Designing a helical minibinder against a response regulator surface

The site addressed here posed a problem of mixed chemistry: a binder had to cover hydrophobic and aromatic side chains while accommodating the acidic groups beside them. The target was a response regulatory domain-containing protein from Alphaproteobacteria. All structures and binding outcomes described here came from computational prediction, and none was measured.

The target sequence was: MSADPSPGAERRILVVEDEYLIAEYITVTLEDLGYVVVGPAPTVPAAIATIASERMDAVLLDANLAGTSSAPIAAELADRGIPFVVVTGYGTLDLATDALQSAPRINKPFTPADIAAILAKLLTP

The starting design, a 66-residue minibinder, was: QSSNFDFEKGIRLAFSPKYIKKAQEILLKLLAGEKVEPESEEEELIIDFAQYLVEKIRERKRKKQQ

Predicted complex (target, then binder):
């Protein structure tokens, strides 16, 4: 691109989401916005493995993965200094740890504009 | 705004606990080339959203085949 591709133009975003349809929607939306998608990772172990083996600039982290808290993932991201947005369920807020409570949040259902805005805020110093 | 409203309603339905599993089933059937007939107005909106995703998924795969 002729414009200086700010870090966001090639930014790598991990998607942690257990529902395939939602993961695909997020993936499509992120790629349309110019991000590179890492994952999606549908479980806590898969997310931890991906965080350990792949480079990423930010994470969209579902608070609950098929009934399992994503708190261990949030803790790992915090330890590594990787910023993340907590994605909460439809009409429900399920935040169990300090790492989840302190992170920016976006509620399902969300629009492409919601994703764009929260990531722009997250990735801007 | 009114067509944006119908699309947004489809997303809300598809993401909801009541419909998420049905919506995922619909998406997978459409990706496999099966036809899906709505049984309700809610399903019609969900199918519209799923068709959108099918088009985007296929477009993404074509671009990655460079």
């Amino acid at each position: 691109m002729s414009a200086d591709p700010s870090p966001g133009a090639e930014r790598r975003i991990l998607v942690v989401e257990d529902e395939y349809l939602i993961a695909e929607y997020i993936t499509v939306t992120l790629e349309d916005l110019g991000y590179v998608v890492v994952g999606p990772a549908p479980t806590v172990p898969a997310a931890i493995a991906t965080i350990a083996s792949e480079r990423m600039d930010a994470v969209l982290l579902d608070a609950n993965l098929a009934g399992t808290s994503s708190a261990p993932i949030a803790a790992e991201l915090a330890d590594r200094g990787i910023p993340f947005v907590v994605v909460t369920g439809y009409g429900t807020l399920d935040l169990a740890t300090d790492a989840l409570q302190s992170a920016p949040r976006i509620n399902k259902p969300f629009t492409p504009a919601d994703i764009a805005a929260i990531l722009a805020k997250l990735l801007t110093p | 705004q009114s067509s944006n409203f119908d699309f947004e309603k489809g997303i809300r339905l598809a993401f909801s606990p009541k419909y998420i599993k049905k919506a995922q089933e619909i998406l997978l059937k459409l990706l496999a080339g099966e036809k899906v007939e709505p049984e309700s107005e809610e399903e019609e909106l969900i199918i519209d959203f799923a068709q959108y995703l099918v088009e985007k998924i296929r477009e993404r795969k074509r671009k990655k085949q460079q």

On the target, one helix presented Tyr20, Leu21, Ile22, Tyr25 and Val28 among the acidic Glu24, Glu31 and Asp32, while neighbouring loops supplied Glu19, Tyr90 and Lys108 to Thr111. The binder met this surface with three helices. Each step introduced one mutation into the best design so far and was judged against it.

The first step was R12A, in the binder's first helix, where Arg12 lay against the target's Pro109. The predicted consequence was strengthened binding. Ala12 kept that contact, and its backbone formed a hydrogen bond to the target's Tyr90. A methyl group apparently sufficed here, and removing a long, flexible side chain may have let the helix settle against the loops. R12A was carried forward.

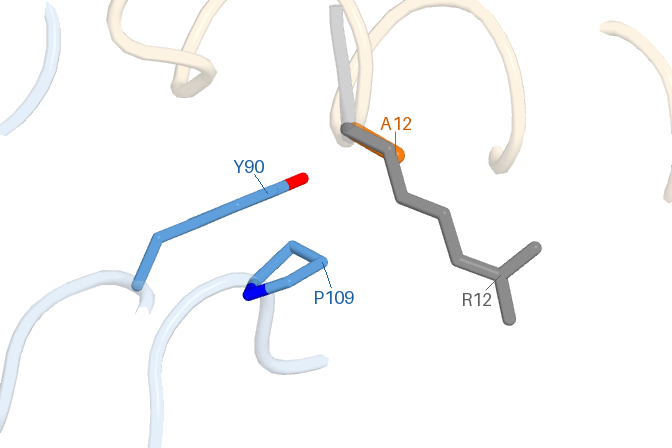
R12A beside the target's Tyr90 and Pro109, with the old side chain in gray, the new one in orange and target residues in blue. In every panel, a dashed line is a polar contact in that particular model; the text goes by what most predictions agree on, which may be fewer bonds.

R60Y, in the third helix, replaced an arginine that formed salt bridges with the target's Glu24 and Glu31 and touched Thr27. With this mutation, the modelled association seemed to hold. Tyr60 rested against the target's Glu31 and hydrogen-bonded to Asp32, which may have offset the lost charge pairing. With no gain, Arg60 stayed.

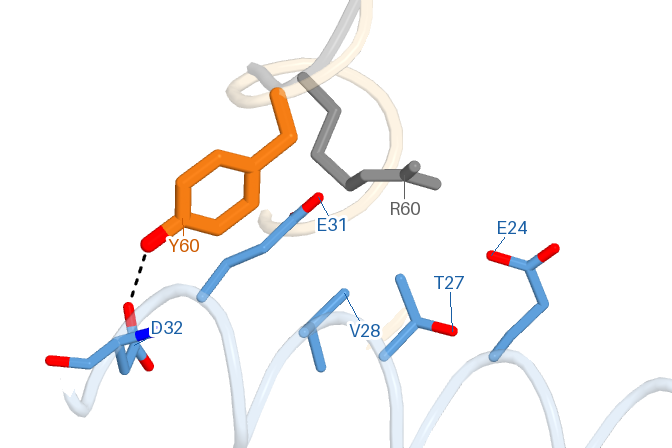
R60Y with the target's Glu24, Thr27, Glu31 and Asp32.

F15Y added a hydroxyl to the binder's Phe15, which sat in the first helix among the target's Leu21, Ile22, Tyr25, Tyr90, Lys108, Pro109 and Phe110. The variant was predicted to underperform the best design so far. Tyr15 lost the target's Leu21 and Tyr90, and its hydroxyl found no hydrogen-bond partner across the interface. This largely nonpolar pocket probably could not repay the cost of taking that group out of water.

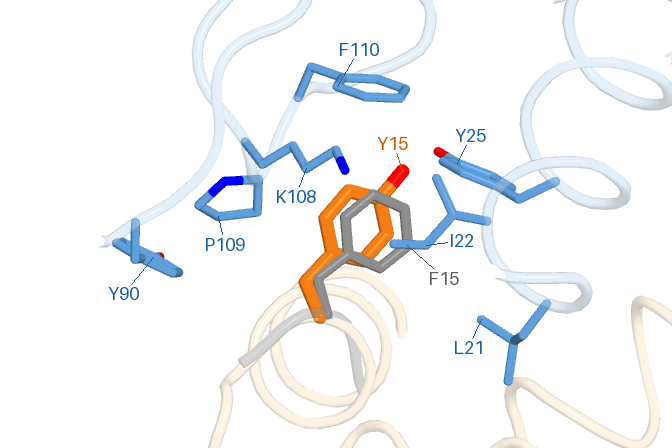
F15Y among the target's Leu21, Ile22, Tyr25, Tyr90 and Lys108 to Phe110.

In the second helix, A23R lengthened an alanine that only grazed the target's Leu21. There was reason to expect much weaker binding. Arg23 formed a salt bridge with the target's Glu19 and reached Leu21, but the binder's Ala12 lost its contacts with Tyr90 and Pro109, and its Phe15 lost Leu21. The added bulk seems to have displaced the first helix, at a cost that the new ion pair could not cover.

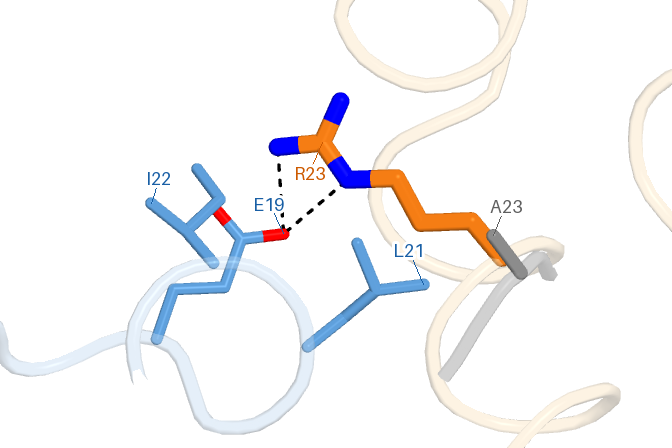
A23R near the target's Glu19, Leu21 and Ile22.

L28T changed a second-helix leucine that leaned on the target's Tyr20. The computed result was preserved binding. Thr28 hydrogen-bonded to the same tyrosine, suggesting that polar and nonpolar contacts served about equally well here. The leucine was retained.

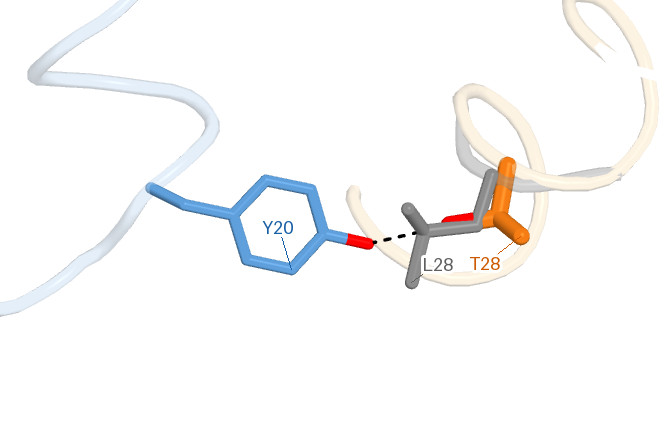
L28T beside the target's Tyr20.

The next step, I20Y, altered the binder's Ile20, which met the target's Glu19 and Ile22 from the second helix. The predicted association deteriorated. The new ring kept those neighbours and added the target's Leu21, yet the binder's Ala12 and Ser16 both lost touch with the target's Tyr90. A larger residue may have pushed that part of the binder away from the loop.

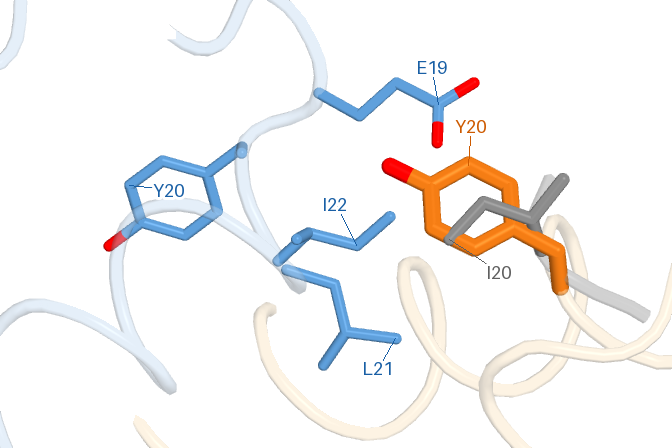
I20Y with the target's Glu19, Tyr20, Leu21 and Ile22.

L53E placed a carboxylate in the third helix, where the binder's Leu53 lay against the target's Leu21 and Tyr25. This design fell short of the best so far in predicted binding. Glu53 still touched Tyr25 and hydrogen-bonded to its backbone, but no longer reached Leu21. A charge was probably a poor substitute for leucine on a hydrophobic patch flanked by acidic residues.

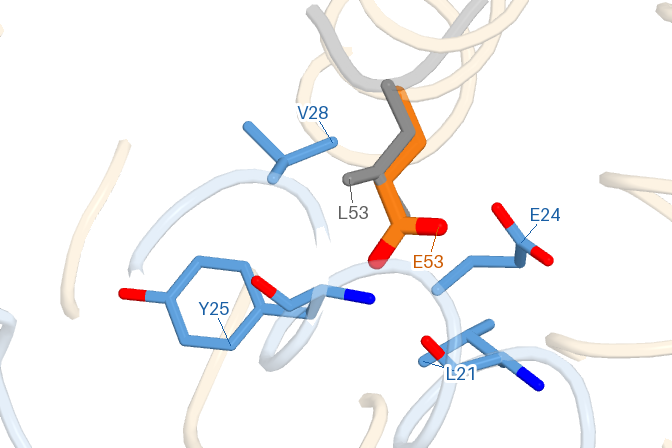
L53E facing the target's Leu21, Glu24, Tyr25 and Val28.

L53F exchanged the same leucine, with its contacts to the target's Leu21 and Tyr25, for an aromatic residue. The model gave reason to expect far weaker binding. Phe53 kept both partners and extended to the target's Glu24 and Val28. Elsewhere, however, the binder's Phe15, Leu27 and Ile57 lost the target's Pro109, Tyr20 and Glu24, respectively. Hydrophobicity alone was evidently insufficient, and the ring may have acted as a wedge between the surfaces.

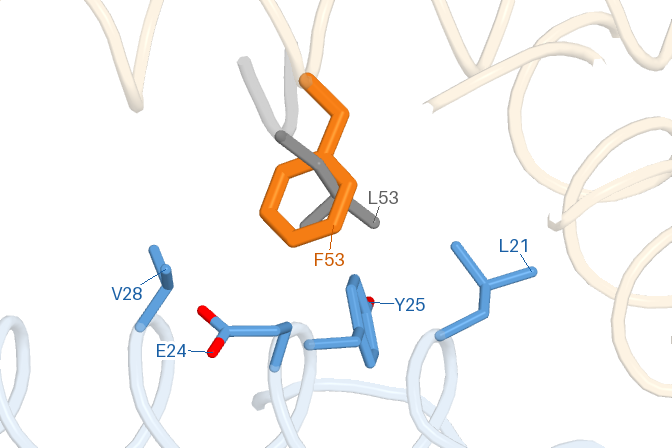
L53F against the target's Leu21, Glu24, Tyr25 and Val28.

L53R put a long, positively charged side chain in place of the leucine covering the target's Leu21 and Tyr25. Its predicted consequence was greatly weakened binding. The complex could not be modelled reliably, so no new contacts could be assigned. The result was consistent with a need for a compact, nonpolar residue, despite the acidic groups nearby.

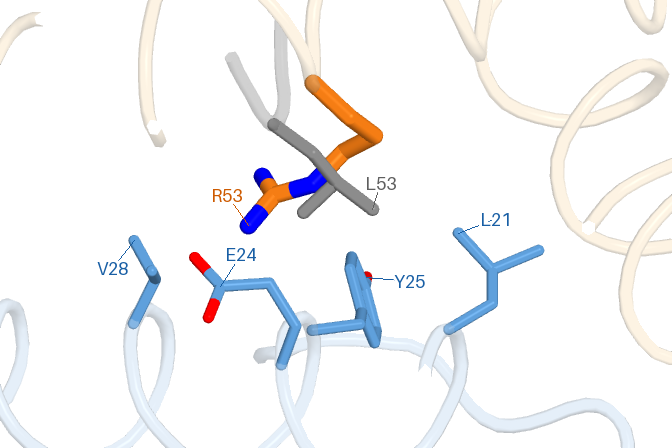
L53R with the target's Leu21, Glu24, Tyr25 and Val28.

I11L swapped one isomer for another in the first helix, where the binder's Ile11 touched the target's Tyr25. With it, the modelled association improved. Leu11 maintained that contact and also reached the target's Thr111, while the binder's Ile20 gained Leu21. Moving the branch point outward probably helped the side chain span the target's helix and loop, and leucine also generally suits a helix better. I11L joined R12A in the best design so far.

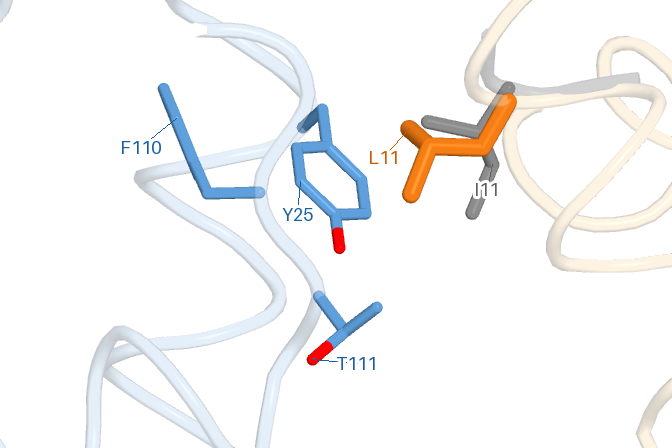
I11L near the target's Tyr25, Phe110 and Thr111.

L53H returned to the binder's leucine over the target's Leu21 and Tyr25. The variant lagged far behind the best design so far in predicted binding. His53 touched Tyr25 and Val28 but not Leu21, and the binder's Glu8, Ala12 and Phe15 lost the target's Thr111, Pro109 and Leu21, respectively. As with phenylalanine, a rigid ring here appeared to disturb the seating of the first helix.

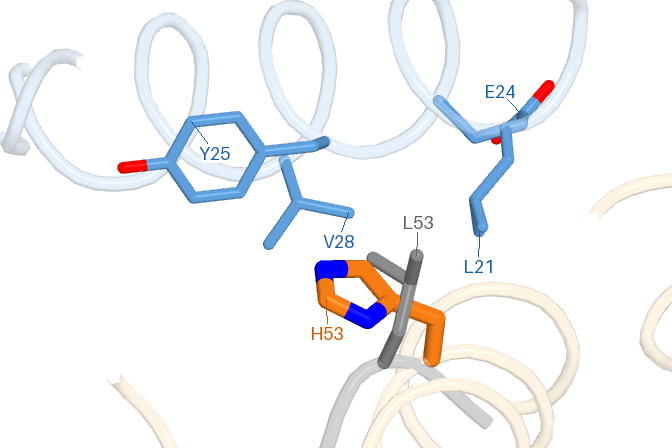
L53H beside the target's Leu21, Glu24, Tyr25 and Val28.

I20N introduced a small amide where the binder's Ile20 now contacted the target's Glu19, Leu21 and Ile22. Weaker binding was expected from the model. Asn20 only brushed Glu19 and Ile22. The binder's Lys21 and Gln24 also lost their polar bonds to the target's Glu19, and Gln24 lost its bond to the Leu21 backbone. Taken with the tyrosine result, this suggested that the position needed a nonpolar side chain of moderate size.

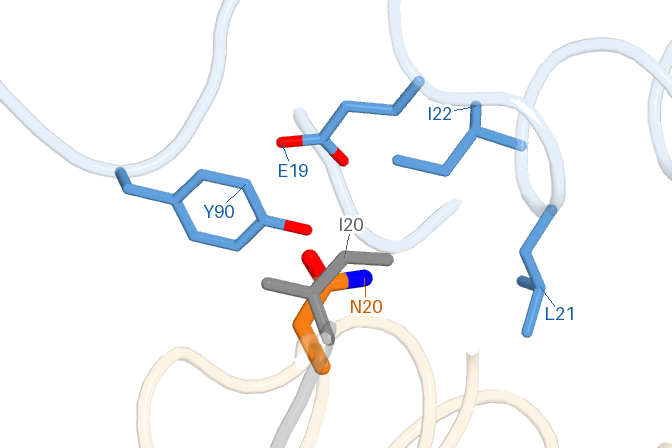
I20N with the target's Glu19, Leu21, Ile22 and Tyr90.

Q24T shortened the binder's Gln24, a second-helix residue that hydrogen-bonded to the target's Glu19 and to the backbone of Tyr20 and Leu21, and also touched Leu21. The computed consequence was stronger binding. Thr24 simply rested against the target's Tyr20; the hydrogen bonds were gone, as was the salt bridge from the binder's Lys21 to Glu19. These contacts did not explain the gain, although polar bonds that compete with water can contribute little. Q24T was carried forward.

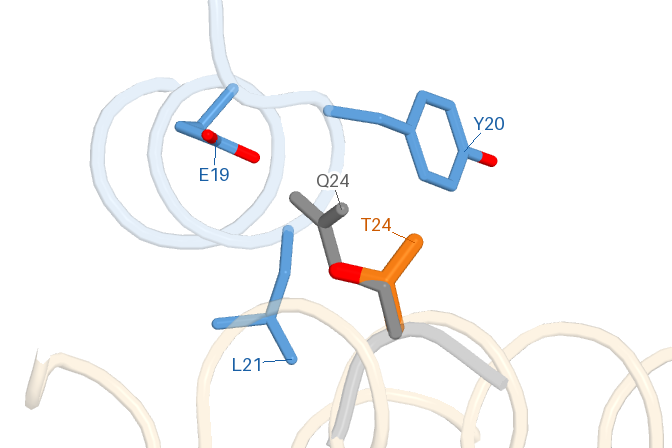
Q24T beside the target's Glu19, Tyr20 and Leu21.

R60K kept the positive charge of the binder's Arg60, which at this stage touched the target's Thr27 and formed a salt bridge with Glu31. The predicted association was essentially unchanged. Lys60 lay against Glu31 without a salt bridge, and the binder's Ala12 regained a backbone hydrogen bond to the target's Tyr90, which had lapsed along the way. As with tyrosine, the ion pair seemed dispensable. Arg60 remained in place.

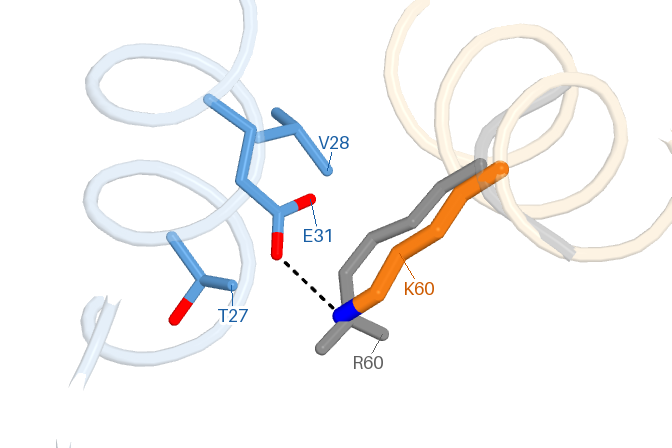
R60K near the target's Thr27, Val28 and Glu31.

F15L removed the binder's aromatic ring from among the target's Leu21, Ile22, Tyr25, Lys108, Pro109 and Phe110. This variant matched the best design so far in modelled binding and was not adopted. Leu15 retained only Ile22, Tyr25 and Phe110. Since tyrosine had fared worse, nonpolar character probably mattered more in this pocket than aromaticity or reach.

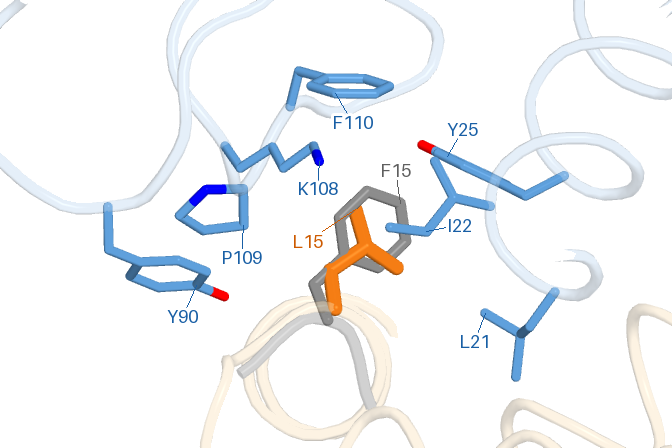
F15L among the target's Leu21, Ile22, Tyr25, Tyr90 and Lys108 to Phe110.

Y52W enlarged a third-helix tyrosine that made no lasting contact with the target. Binding was expected to be neither stronger nor weaker. Trp52 reached the target's Tyr25, and the binder's Ser16 and Lys21 picked up Tyr90 and Glu19, but its Leu53 traded the target's Leu21 for Val28. Gains and losses may have cancelled, and Tyr52 was kept.

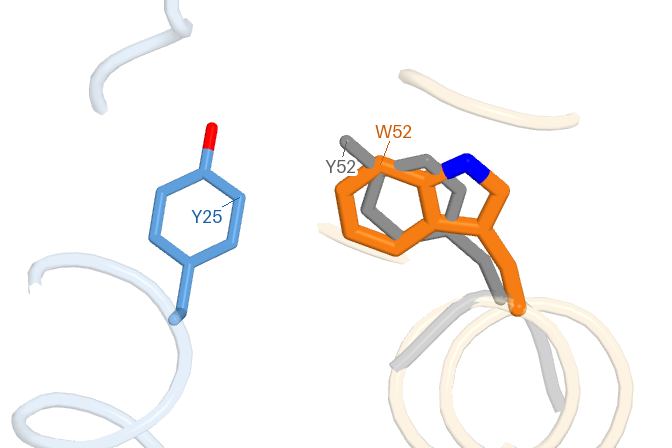
Y52W beside the target's Tyr25.

S3P altered a loop serine near the binder's N-terminus that had no persistent target partner. Predicted binding was preserved. Pro3 likewise stayed clear of the target, so any stiffening of the chain presumably had little bearing on the interface. The mutation was not carried forward.

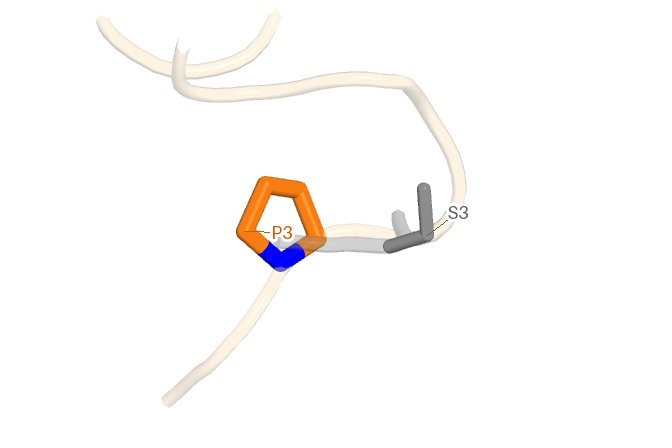
S3P, with the old binder laid onto the new pose and no target residue near enough to draw.

A23W placed an indole where the binder's Ala23 had only slight contact with the target's Leu21. The modelled association deteriorated sharply. Trp23 lay against Leu21, as now did the binder's Thr24 and Leu28, but its Phe15 and Ile20 lost that residue, and Ile20 also lost the target's Glu19. Arginine and tryptophan differ greatly in chemistry, so their shared bulk was the likely cause.

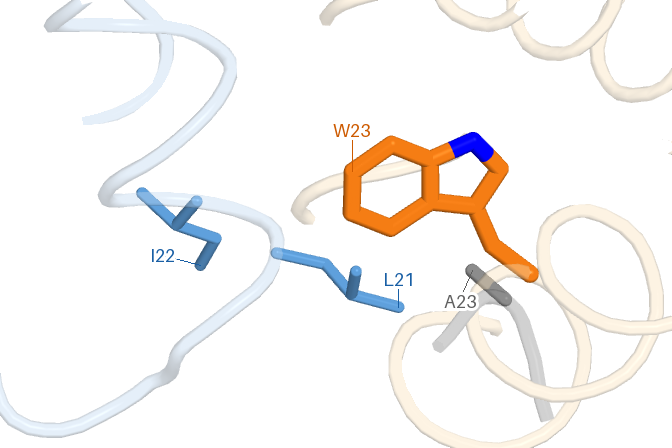
A23W next to the target's Leu21 and Ile22.

L53W substituted tryptophan for the binder's leucine against the target's Leu21 and Tyr25. The design was predicted to bind far less well than the best so far. Trp53 touched Tyr25 and Val28 but gave up Leu21, while the binder's Ser16 gained the target's Tyr90. Like the other rings tried here, the indole probably did not fit the space that leucine filled.

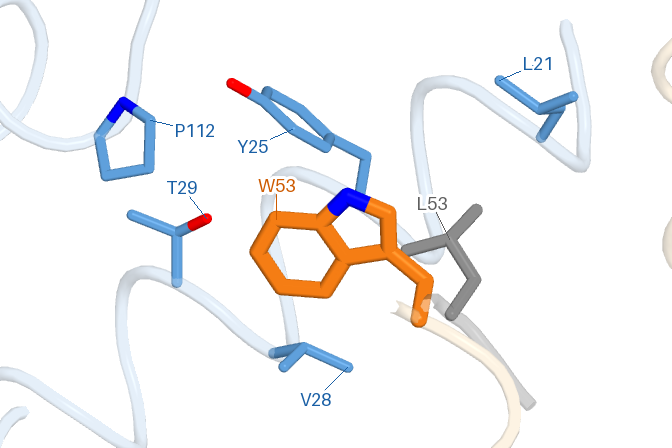
L53W with the target's Leu21, Tyr25, Val28, Thr29 and Pro112.

The best design overall combined I11L, R12A and Q24T. It was predicted to bind far better than the starting design, and its interface was modelled with confidence.

Its sequence was: QSSNFDFEKGLALAFSPKYIKKATEILLKLLAGEKVEPESEEEELIIDFAQYLVEKIRERKRKKQQ

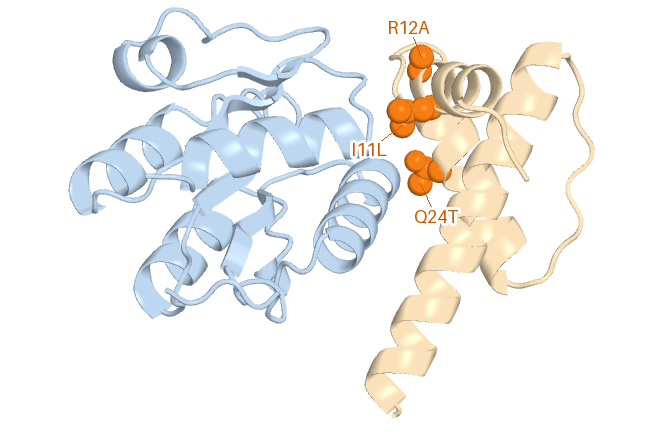
The whole final complex, with the target in pale blue, the binder in pale orange and the side chains that differ from the start as orange spheres.

Overall, the predictions favored close, nonpolar coverage of the target's Leu21, Ile22 and Tyr25 and of the loop from Pro109 to Thr111. On the binder, this meant leucine at position 11, phenylalanine or leucine at 15, isoleucine at 20 and, most strictly, leucine at 53, where every replacement tried lowered predicted binding. Small side chains were favored around these residues: alanine at 12 and 23, and threonine at 24 against the target's Tyr20. Binder positions 3, 28, 52 and 60 tolerated the changes tried, and salt bridges to the target's Glu19 and Glu31 appeared optional. The predictions argued against a hydroxyl on the ring at 15, tyrosine or asparagine at 20, bulk at 23, and rings or charges at 53, even where these brought new contacts of their own.